A minibinder at the surface of CutA

The target is the divalent-cation tolerance protein CutA from Pseudomonadota: MQESMVIISNVPDTETANRIAQALVGRQLAACVNILPGVQSVYRWQGKVEQAQEISLFIKTRRACYAAVEAAIGELHPYDVPEIIALPINGGLPKYLEWLAQETAPPG

The starting design is a helical minibinder of 92 residues: SNQEVEIFRLIRELTRAVRAGDEAEIERLKAELAREMQKSSERDQERYLRILGRAFKHSILVHGLEGEEAAATLARQERVLRLLREALAAAR

Predicted starting complex, target first:
């Protein structure tokens, strides 16, 4: 069983999304980053329900890379507590998961 | 380093200096920010202000700040925004 995961992070605009995505792929901390624009986030703020437009990153990587991905996002994300969560990939096309592993560096 | 990364690094340093009440460091960082902002377009400068406003609101939200602590944090954030706007005015 491969220990692959999707890390999800939300960012405030396209330039932030591109900068983080390029850094993660270029450093081989992720095999692929999907940039999903048009995300509307709904939340409570000071007793009221509000909304904001965000961009979601779906970061395809290995579990072993999580800490390095988290650190890179913390370096590059403008928020002091970036929105970062991880979901395990419980299954996938074997050739794709093999490629994902090939394109991510071993942890340092 | 990337111009945007350097500007946000300086903003973080300024936020820390405001929290510490280090007025000499605040003036130094304000001047350094003015110099860095001068290298970026007016559109990028406005973008940095928008991102910072969102980052500040997000910080209060995720830290669950309430009462006196929230009020103190908001005051410091407002000061940082004013200092950044002053730095932008000096750059123009």
């Amino acid at each position: 069983m491969q220990e692959s995961m999707v890390i999800i992070s939300n960012v405030p605009d396209t330039e932030t999304a591109n900068r983080i995505a390029q850094a993660l792929v270029g450093r081989q901390l992720a095999a692929c980053v999907n940039i999903l624009p048009g995300v509307q986030s709904v939340y409570r703020w000071q007793g009221k329900v509000e909304q904001a437009q965000e961009i979601s990153l779906f970061i395809k990587t290995r579990r072993a890379c999580y800490a390095a991905v988290e650190a890179a996002i913390g370096e590059l994300h403008p928020y002091d507590v970036p929105e970062i969560i991880a979901l395990p990939i419980n299954g996938g096309l074997p050739k794709y998961l093999e490629w994902l592993a090939q394109e991510t560096a071993p942890p340092g | 380093s990337n111009q945007e990364v350097e500007i946000f690094r300086l903003i973080r340093e300024l936020t820390r200096a405001v929290r510490a009440g280090d007025e000499a460091e605040i003036e130094r960082l304000k001047a350094e920010l003015a110099r860095e902002m001068q290298k970026s377009s007016e559109r990028d400068q406005e973008r940095y202000l928008r991102i910072l406003g969102r980052a500040f609101k997000h910080s209060i939200l995720v830290h669950g700040l309430e009462g006196e602590e929230a009020a103190a944090t908001l005051a410091r954030q407002e000061r940082v925004l004013r200092l950044l706007r002053e730095a932008l005015a000096a750059a123009r």

The site centres on a target loop bearing Pro78, Tyr79, Asp80 and Val81. It also takes in the target's charged Asp13, Glu15 and Arg19, and its aromatic strand residues Tyr43 and Trp45. The binder meets them with its first and third helices. Every structure and binding outcome here is predicted rather than measured. Each design is made from the best so far, called the template.

The first design swaps Arg47 to Lys, His58 to Gly and His63 to Trp, all in the binder's third helix. Arg47 forms salt bridges with target Asp13 and Glu15, His58 lies against target Tyr79 and Glu83 and hydrogen-bonds to the Val81 backbone, and His63 grazes the central loop. The predicted verdict is little change, so the template stays. Lys47 keeps both bridges, Gly58 has no steady partner, and Trp63 meets target Val81, so gains may offset losses.

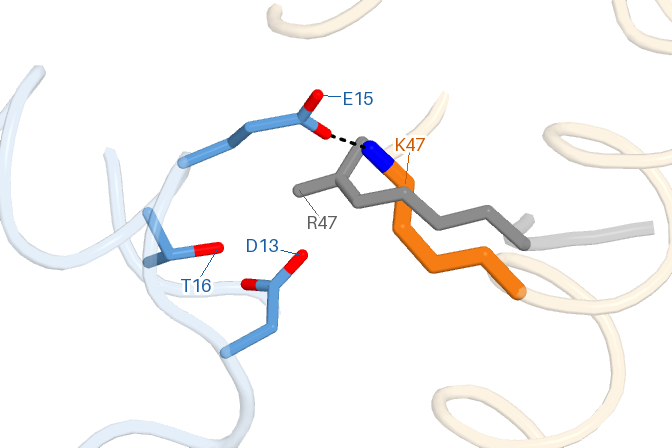
Arg47 to Lys beside target Asp13, Glu15 and Thr16, with the old side chain gray, the new one orange and target residues blue. These views use one predicted model apiece and draw its polar contacts as dashes; some don't hold up in repeat predictions, and the text doesn't count them.

His58 to Phe with His63 to Trp replaces the same two histidines at the loop. Against the template, this variant is predicted to bind far more weakly, and it cannot be placed reliably. Since Trp63 is tolerated alongside Gly58 and Lys47, suspicion falls on the bulky, nonpolar phenyl ring.

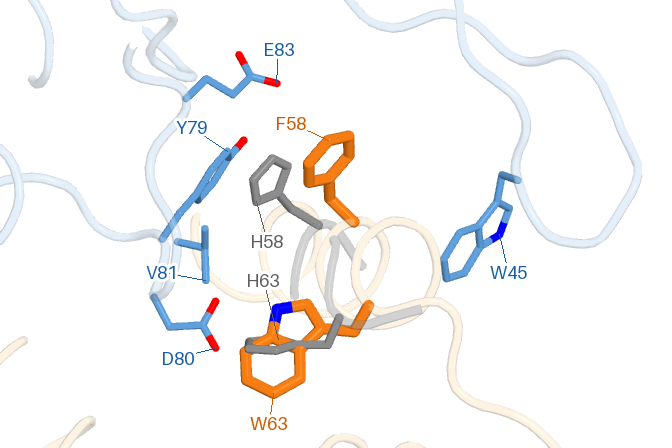
His58 to Phe and His63 to Trp, overlaid on the template's pose near target Tyr79, Asp80, Val81 and Glu83.

Arg54 to Tyr and Lys57 to Glu alter the middle of the third helix. Arg54 hydrogen-bonds to the target backbone at Pro12 and Gln53, while Lys57 lies against target Tyr43 and Trp45 and pairs with Glu50. With these swaps we see far looser predicted binding. No dependable pose emerges. Lost hydrogen bonds and repulsion from target Glu50 are both plausible causes.

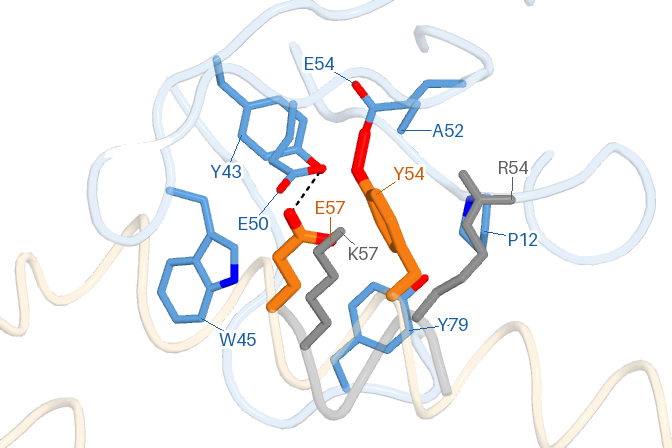
Arg54 to Tyr and Lys57 to Glu among target Pro12, Tyr43, Trp45 and Glu50.

Ile51 to Val, Ile60 to Phe and Leu61 to Val reshape nonpolar contacts: Ile51 rests on target Pro78, Ile60 on Trp45, and Leu61 on Tyr43 and Trp45. The computed verdict is impairment. The pose is uncertain, but the result suggests that shape matters here as well as hydrophobicity.

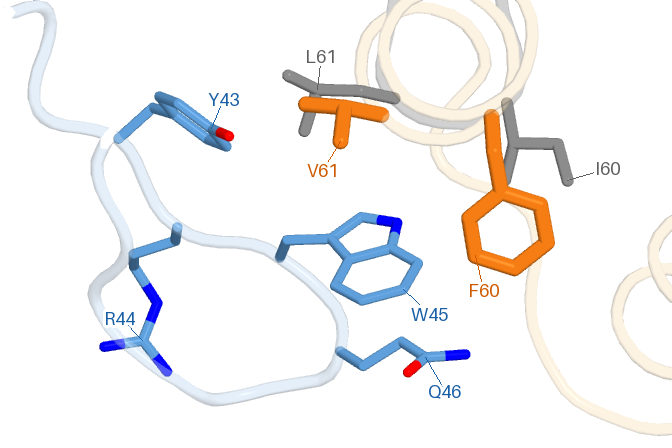
Leu61 to Val and Ile60 to Phe beside target Tyr43 and Trp45.

Arg12 to Asn changes a first-helix residue with no steady partner, and Arg54 to Glu replaces the donor to the target backbone. This variant is predicted to bind far more weakly than the template, with no trustworthy pose. Glutamate cannot donate those hydrogen bonds, a likely cause, though the swaps are not separated.

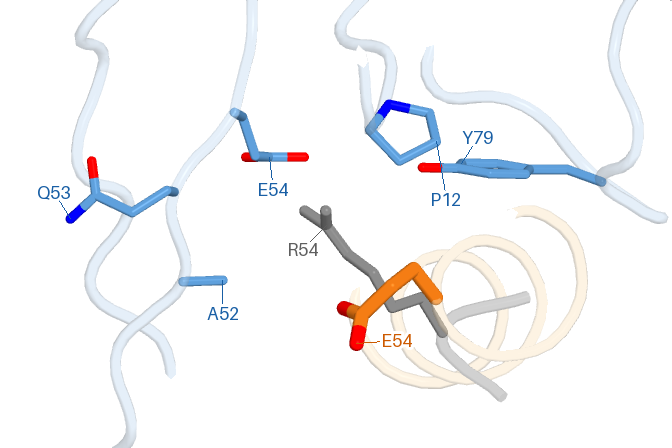
Arg54 to Glu near target Pro12, Gln53 and Glu54.

Phe8 to Trp enlarges a first-helix ring that rests on target Pro78. We see steady predicted binding. The indole rests on the same proline, and its extra area appears to add little.

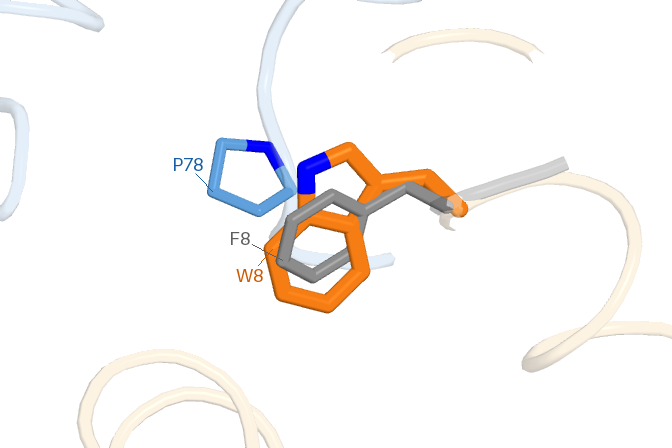
Phe8 to Trp beside target Pro78.

Glu4 to Arg reverses a first-helix charge that pairs with target Arg19 but lies near Glu15, while Leu61 to Ile alters the contact with target Tyr43 and Trp45. The predicted verdict is a large improvement, and this design becomes the template. Arg4 bridges to target Glu15, though close to the like charge of Arg19, and Ile61 keeps both aromatic partners. Binder Phe8, Ile11 and Arg12 gain contacts, suggesting a better seated first helix, but neither swap can be credited alone.

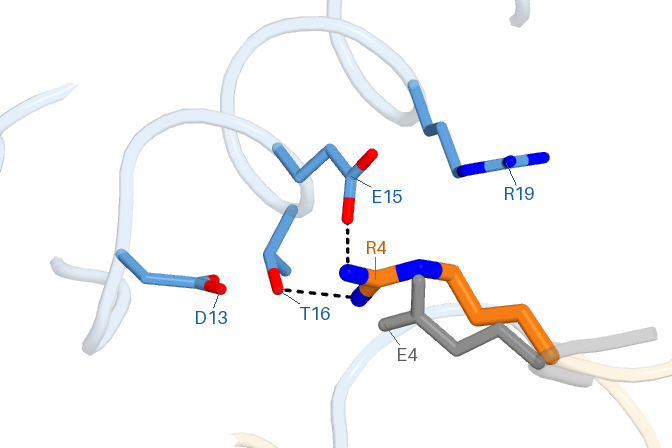
Glu4 to Arg near target Asp13, Glu15, Thr16 and Arg19.

Val18 to Ala, Asp44 to Gln and Leu83 to Glu, in the first, third and fourth helices, replace residues without steady target contacts. The variant is predicted to bind more tightly and becomes the template. Only Gln44 reaches the target, brushing Glu15, and binder Arg47 loses its bridge to target Asp13. Removing an acid near the acidic patch may help, but the contacts offer no clear explanation.

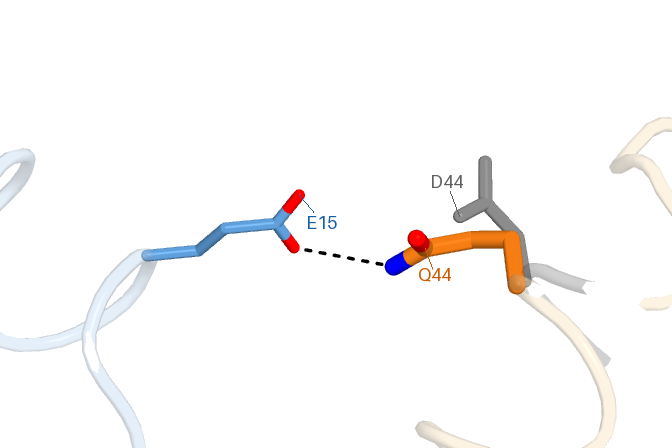
Asp44 to Gln beside target Glu15.

Ser1 to Asn and Arg16 to Val change residues that graze target Arg19 and Asp80 respectively, and Ile61 to Leu restores leucine at the aromatic pair. We see steady predicted binding, and the template stays. Leu61 still covers target Tyr43 and Trp45, so either isomer seems to serve.

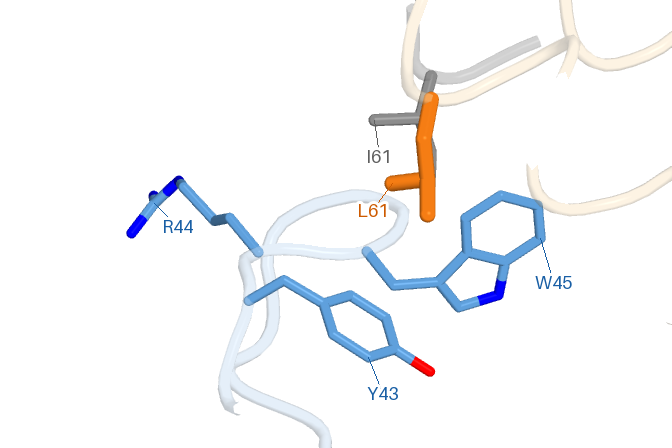
Ile61 to Leu beside target Tyr43, Arg44 and Trp45.

Phe8 to Leu removes a ring that now touches target Thr16 and Pro78. The computed verdict is impairment. Leucine only skims these residues and target Leu76, apparently giving up packing with nothing in return.

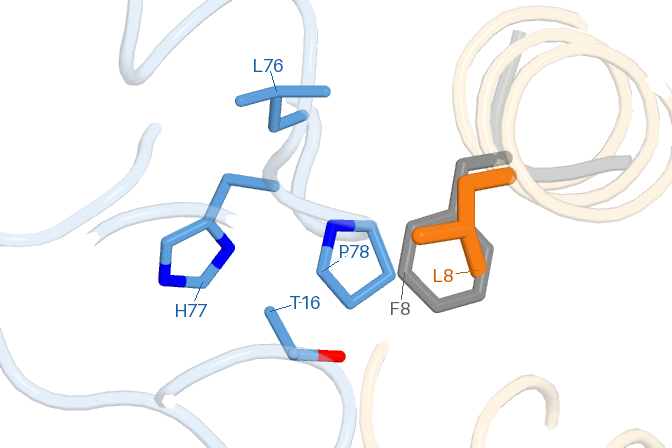
Phe8 to Leu near target Thr16, Leu76, His77 and Pro78.

Thr15 to Ile and Ile51 to Asn change residues lying on target Asp80 and Pro78 respectively. Against the template, the variant is predicted to bind more weakly. Ile15 keeps its partner, but Asn51 leaves the proline, and binder Ser59 loses its hydrogen bond to target Asp80. Either swap could be a mismatch, one nonpolar beside an acid and the other polar beside a nonpolar ring.

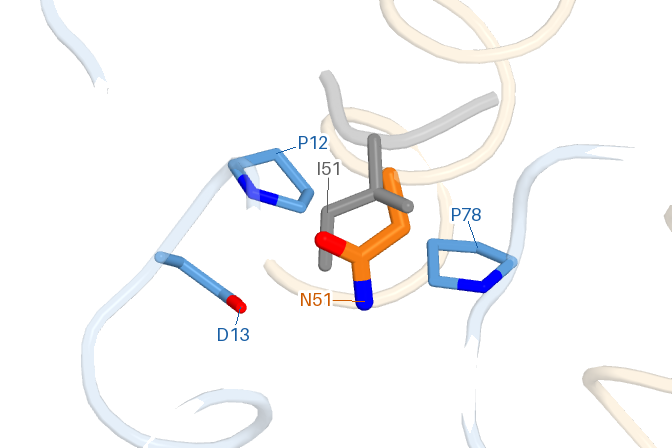
Ile51 to Asn near target Pro12, Asp13 and Pro78.

Phe8 to Ser puts a small hydroxyl in place of the ring on target Thr16 and Pro78. We see essentially unchanged predicted binding. Serine still touches the proline and hydrogen-bonds to the backbone of target Leu76, perhaps supplying the compensation that leucine cannot.

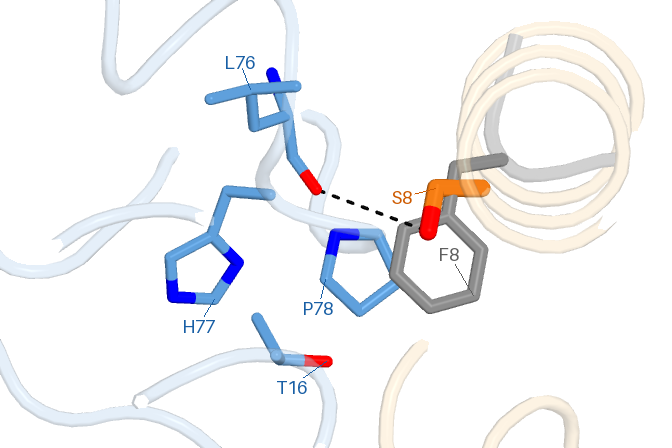
Phe8 to Ser near target Thr16, Leu76, His77 and Pro78.

Ile11 to Tyr enlarges a first-helix residue in light contact with target Pro78. The predicted verdict is no real change. Tyrosine sits more fully on the proline, but binder Arg12 loses its contact there and Ser59 its bond to target Asp80, which may cancel the gain.

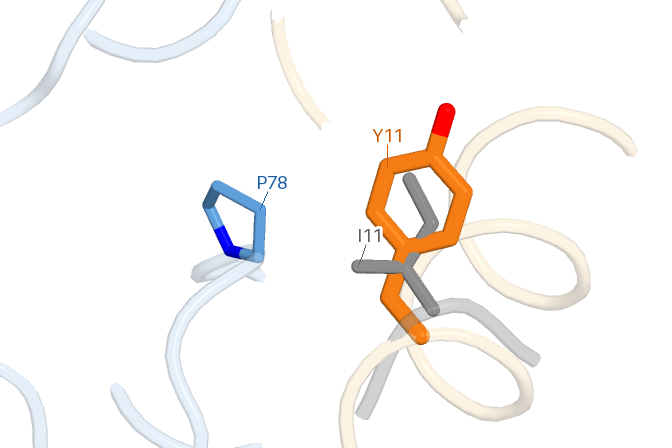
Ile11 to Tyr beside target Pro78.

Arg16 to Met removes a first-helix charge that only brushes target Asp80. Variant and template are expected to bind about equally. Methionine lies against the aspartate, but a nonpolar chain probably gains little from a carboxylate.

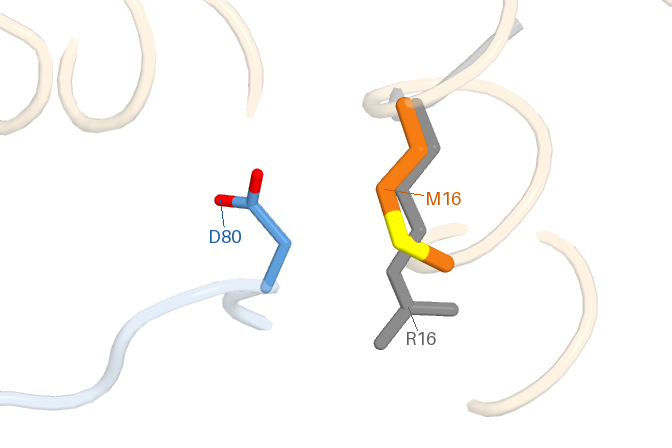
Arg16 to Met beside target Asp80.

Phe8 to Lys, Arg54 to Gln and His58 to Asp replace the ring on target Pro78 and two residues that touch target Tyr79 and bond to its chain's backbone at Gln53 and Val81. We see far looser predicted binding, with no reliable placement. Asp58 may be repelled by target Asp80 and Glu83, though any of the swaps could contribute.

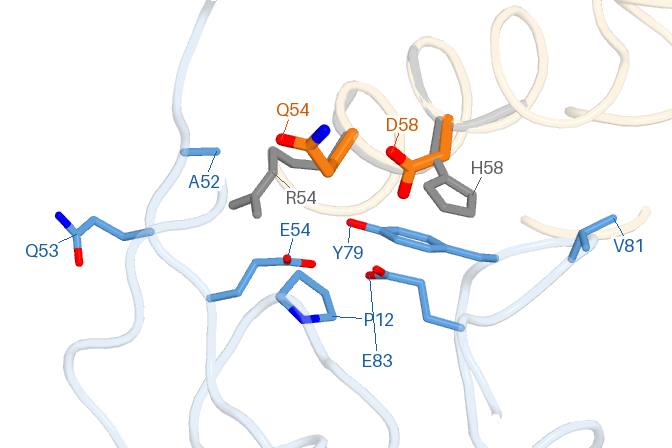
Arg54 to Gln and His58 to Asp, overlaid on the template's pose near target Gln53, Tyr79, Val81 and Glu83.

Arg4 to Glu restores the starting residue where arginine now bridges to target Asp13 and Glu15 and hydrogen-bonds to Thr16. The predicted verdict is improvement, and this design becomes the template. Glu4 pairs with target Arg19, while binder Arg47 regains its bonds to target Asp13 and Thr16. The two binder arginines may have been competing for one patch. With Leu61 also tolerated, the earlier large gain remains unexplained and may depend on the surrounding sequence.

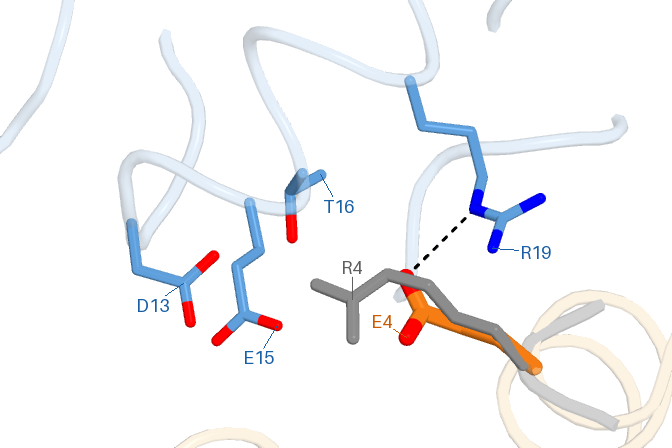
Arg4 to Glu near target Asp13, Glu15, Thr16 and Arg19.

Glu4 to Trp, Arg12 to Asn and Lys57 to Leu remove three charges. Glu4 pairs with target Arg19, Arg12 now bonds to the target backbone at Gly74, Glu75 and His77, and Lys57 engages target Tyr43, Trp45 and Glu50. The variant is predicted to bind far more weakly. Both salt bridges vanish, Asn12 bonds instead to the backbone of target Tyr79, and Leu57 keeps only target Trp45. New packing by Trp4 apparently cannot repay the combined losses.

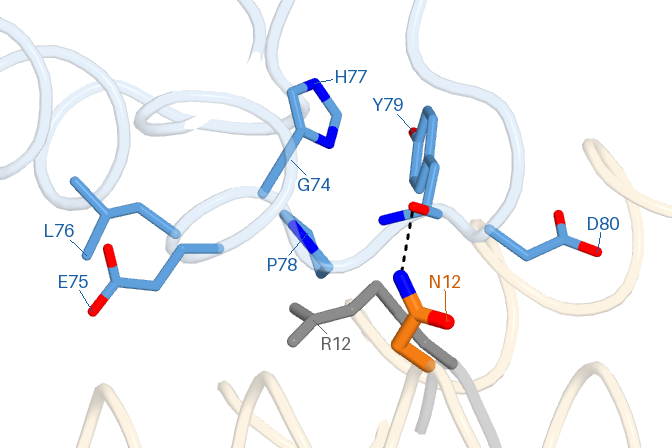
Arg12 to Asn beside the target stretch from Gly74 to Asp80.

Arg54 to Ser, Ala55 to Leu and Lys57 to Leu change the backbone donor, a small residue against target Tyr79, and the lysine on the aromatic pair. We see far looser predicted binding. Ser54 merely grazes target Tyr79, Leu55 rests on it, and Leu57 again loses target Tyr43 and Glu50. Lost polar anchors are the likely cause, although added bulk at position 55 may share the blame.

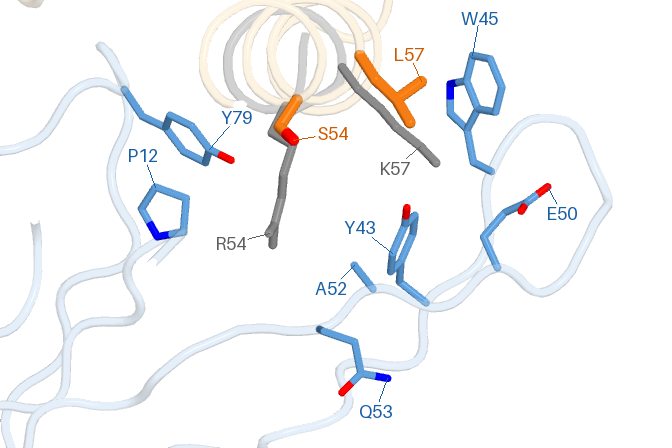
Lys57 to Leu and Arg54 to Ser among target Tyr43, Trp45, Glu50, Gln53 and Tyr79.

The best design carries Val18 to Ala, Asp44 to Gln, Leu61 to Ile and Leu83 to Glu. Its interface is confidently modelled, and it is predicted to bind far better than the start. Its sequence is: SNQEVEIFRLIRELTRAARAGDEAEIERLKAELAREMQKSSERQQERYLRILGRAFKHSIIVHGLEGEEAAATLARQERVLRELREALAAAR

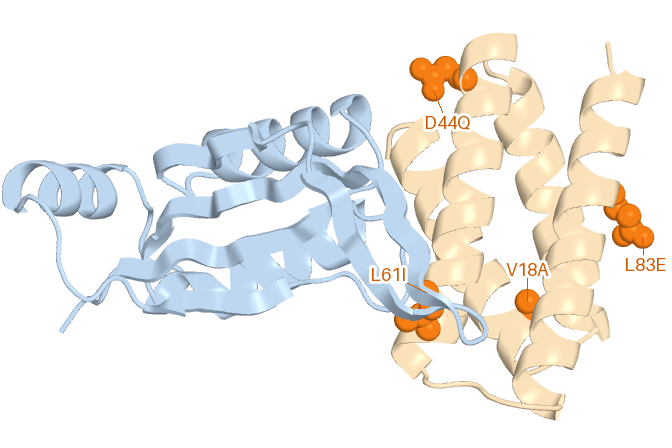
The final complex, with the target pale blue, the binder pale orange and side chains that differ from the start as orange spheres.

The predictions favor a binder that surrounds nonpolar contacts with long polar side chains. Arginines at binder positions 12 and 54 reach the target backbone, and Lys57 both lies on the aromatic pair and bridges to target Glu50. Isoleucines at 11 and 51 cover target Pro78, Ala55 meets Tyr79, and Ile60 with isoleucine or leucine at 61 covers Trp45. Binder Arg19, Ser59 and His63 give target Asp80 polar partners. At the charged patch, the favored arrangement is a cation at binder position 47, neutral glutamine at 44, and glutamate at 4 facing target Arg19.

Binder position 8 accepts an aromatic ring or a hydrogen-bonding serine, position 58 suits histidine and can tolerate glycine, and positions 11 and 16 allow some variety. The predictions disfavor leucine at 8. On the evidence of combined swaps, they also disfavor phenylalanine or aspartate at 58, a smaller or polar residue at 51, and, most consistently, replacing Arg54 or Lys57.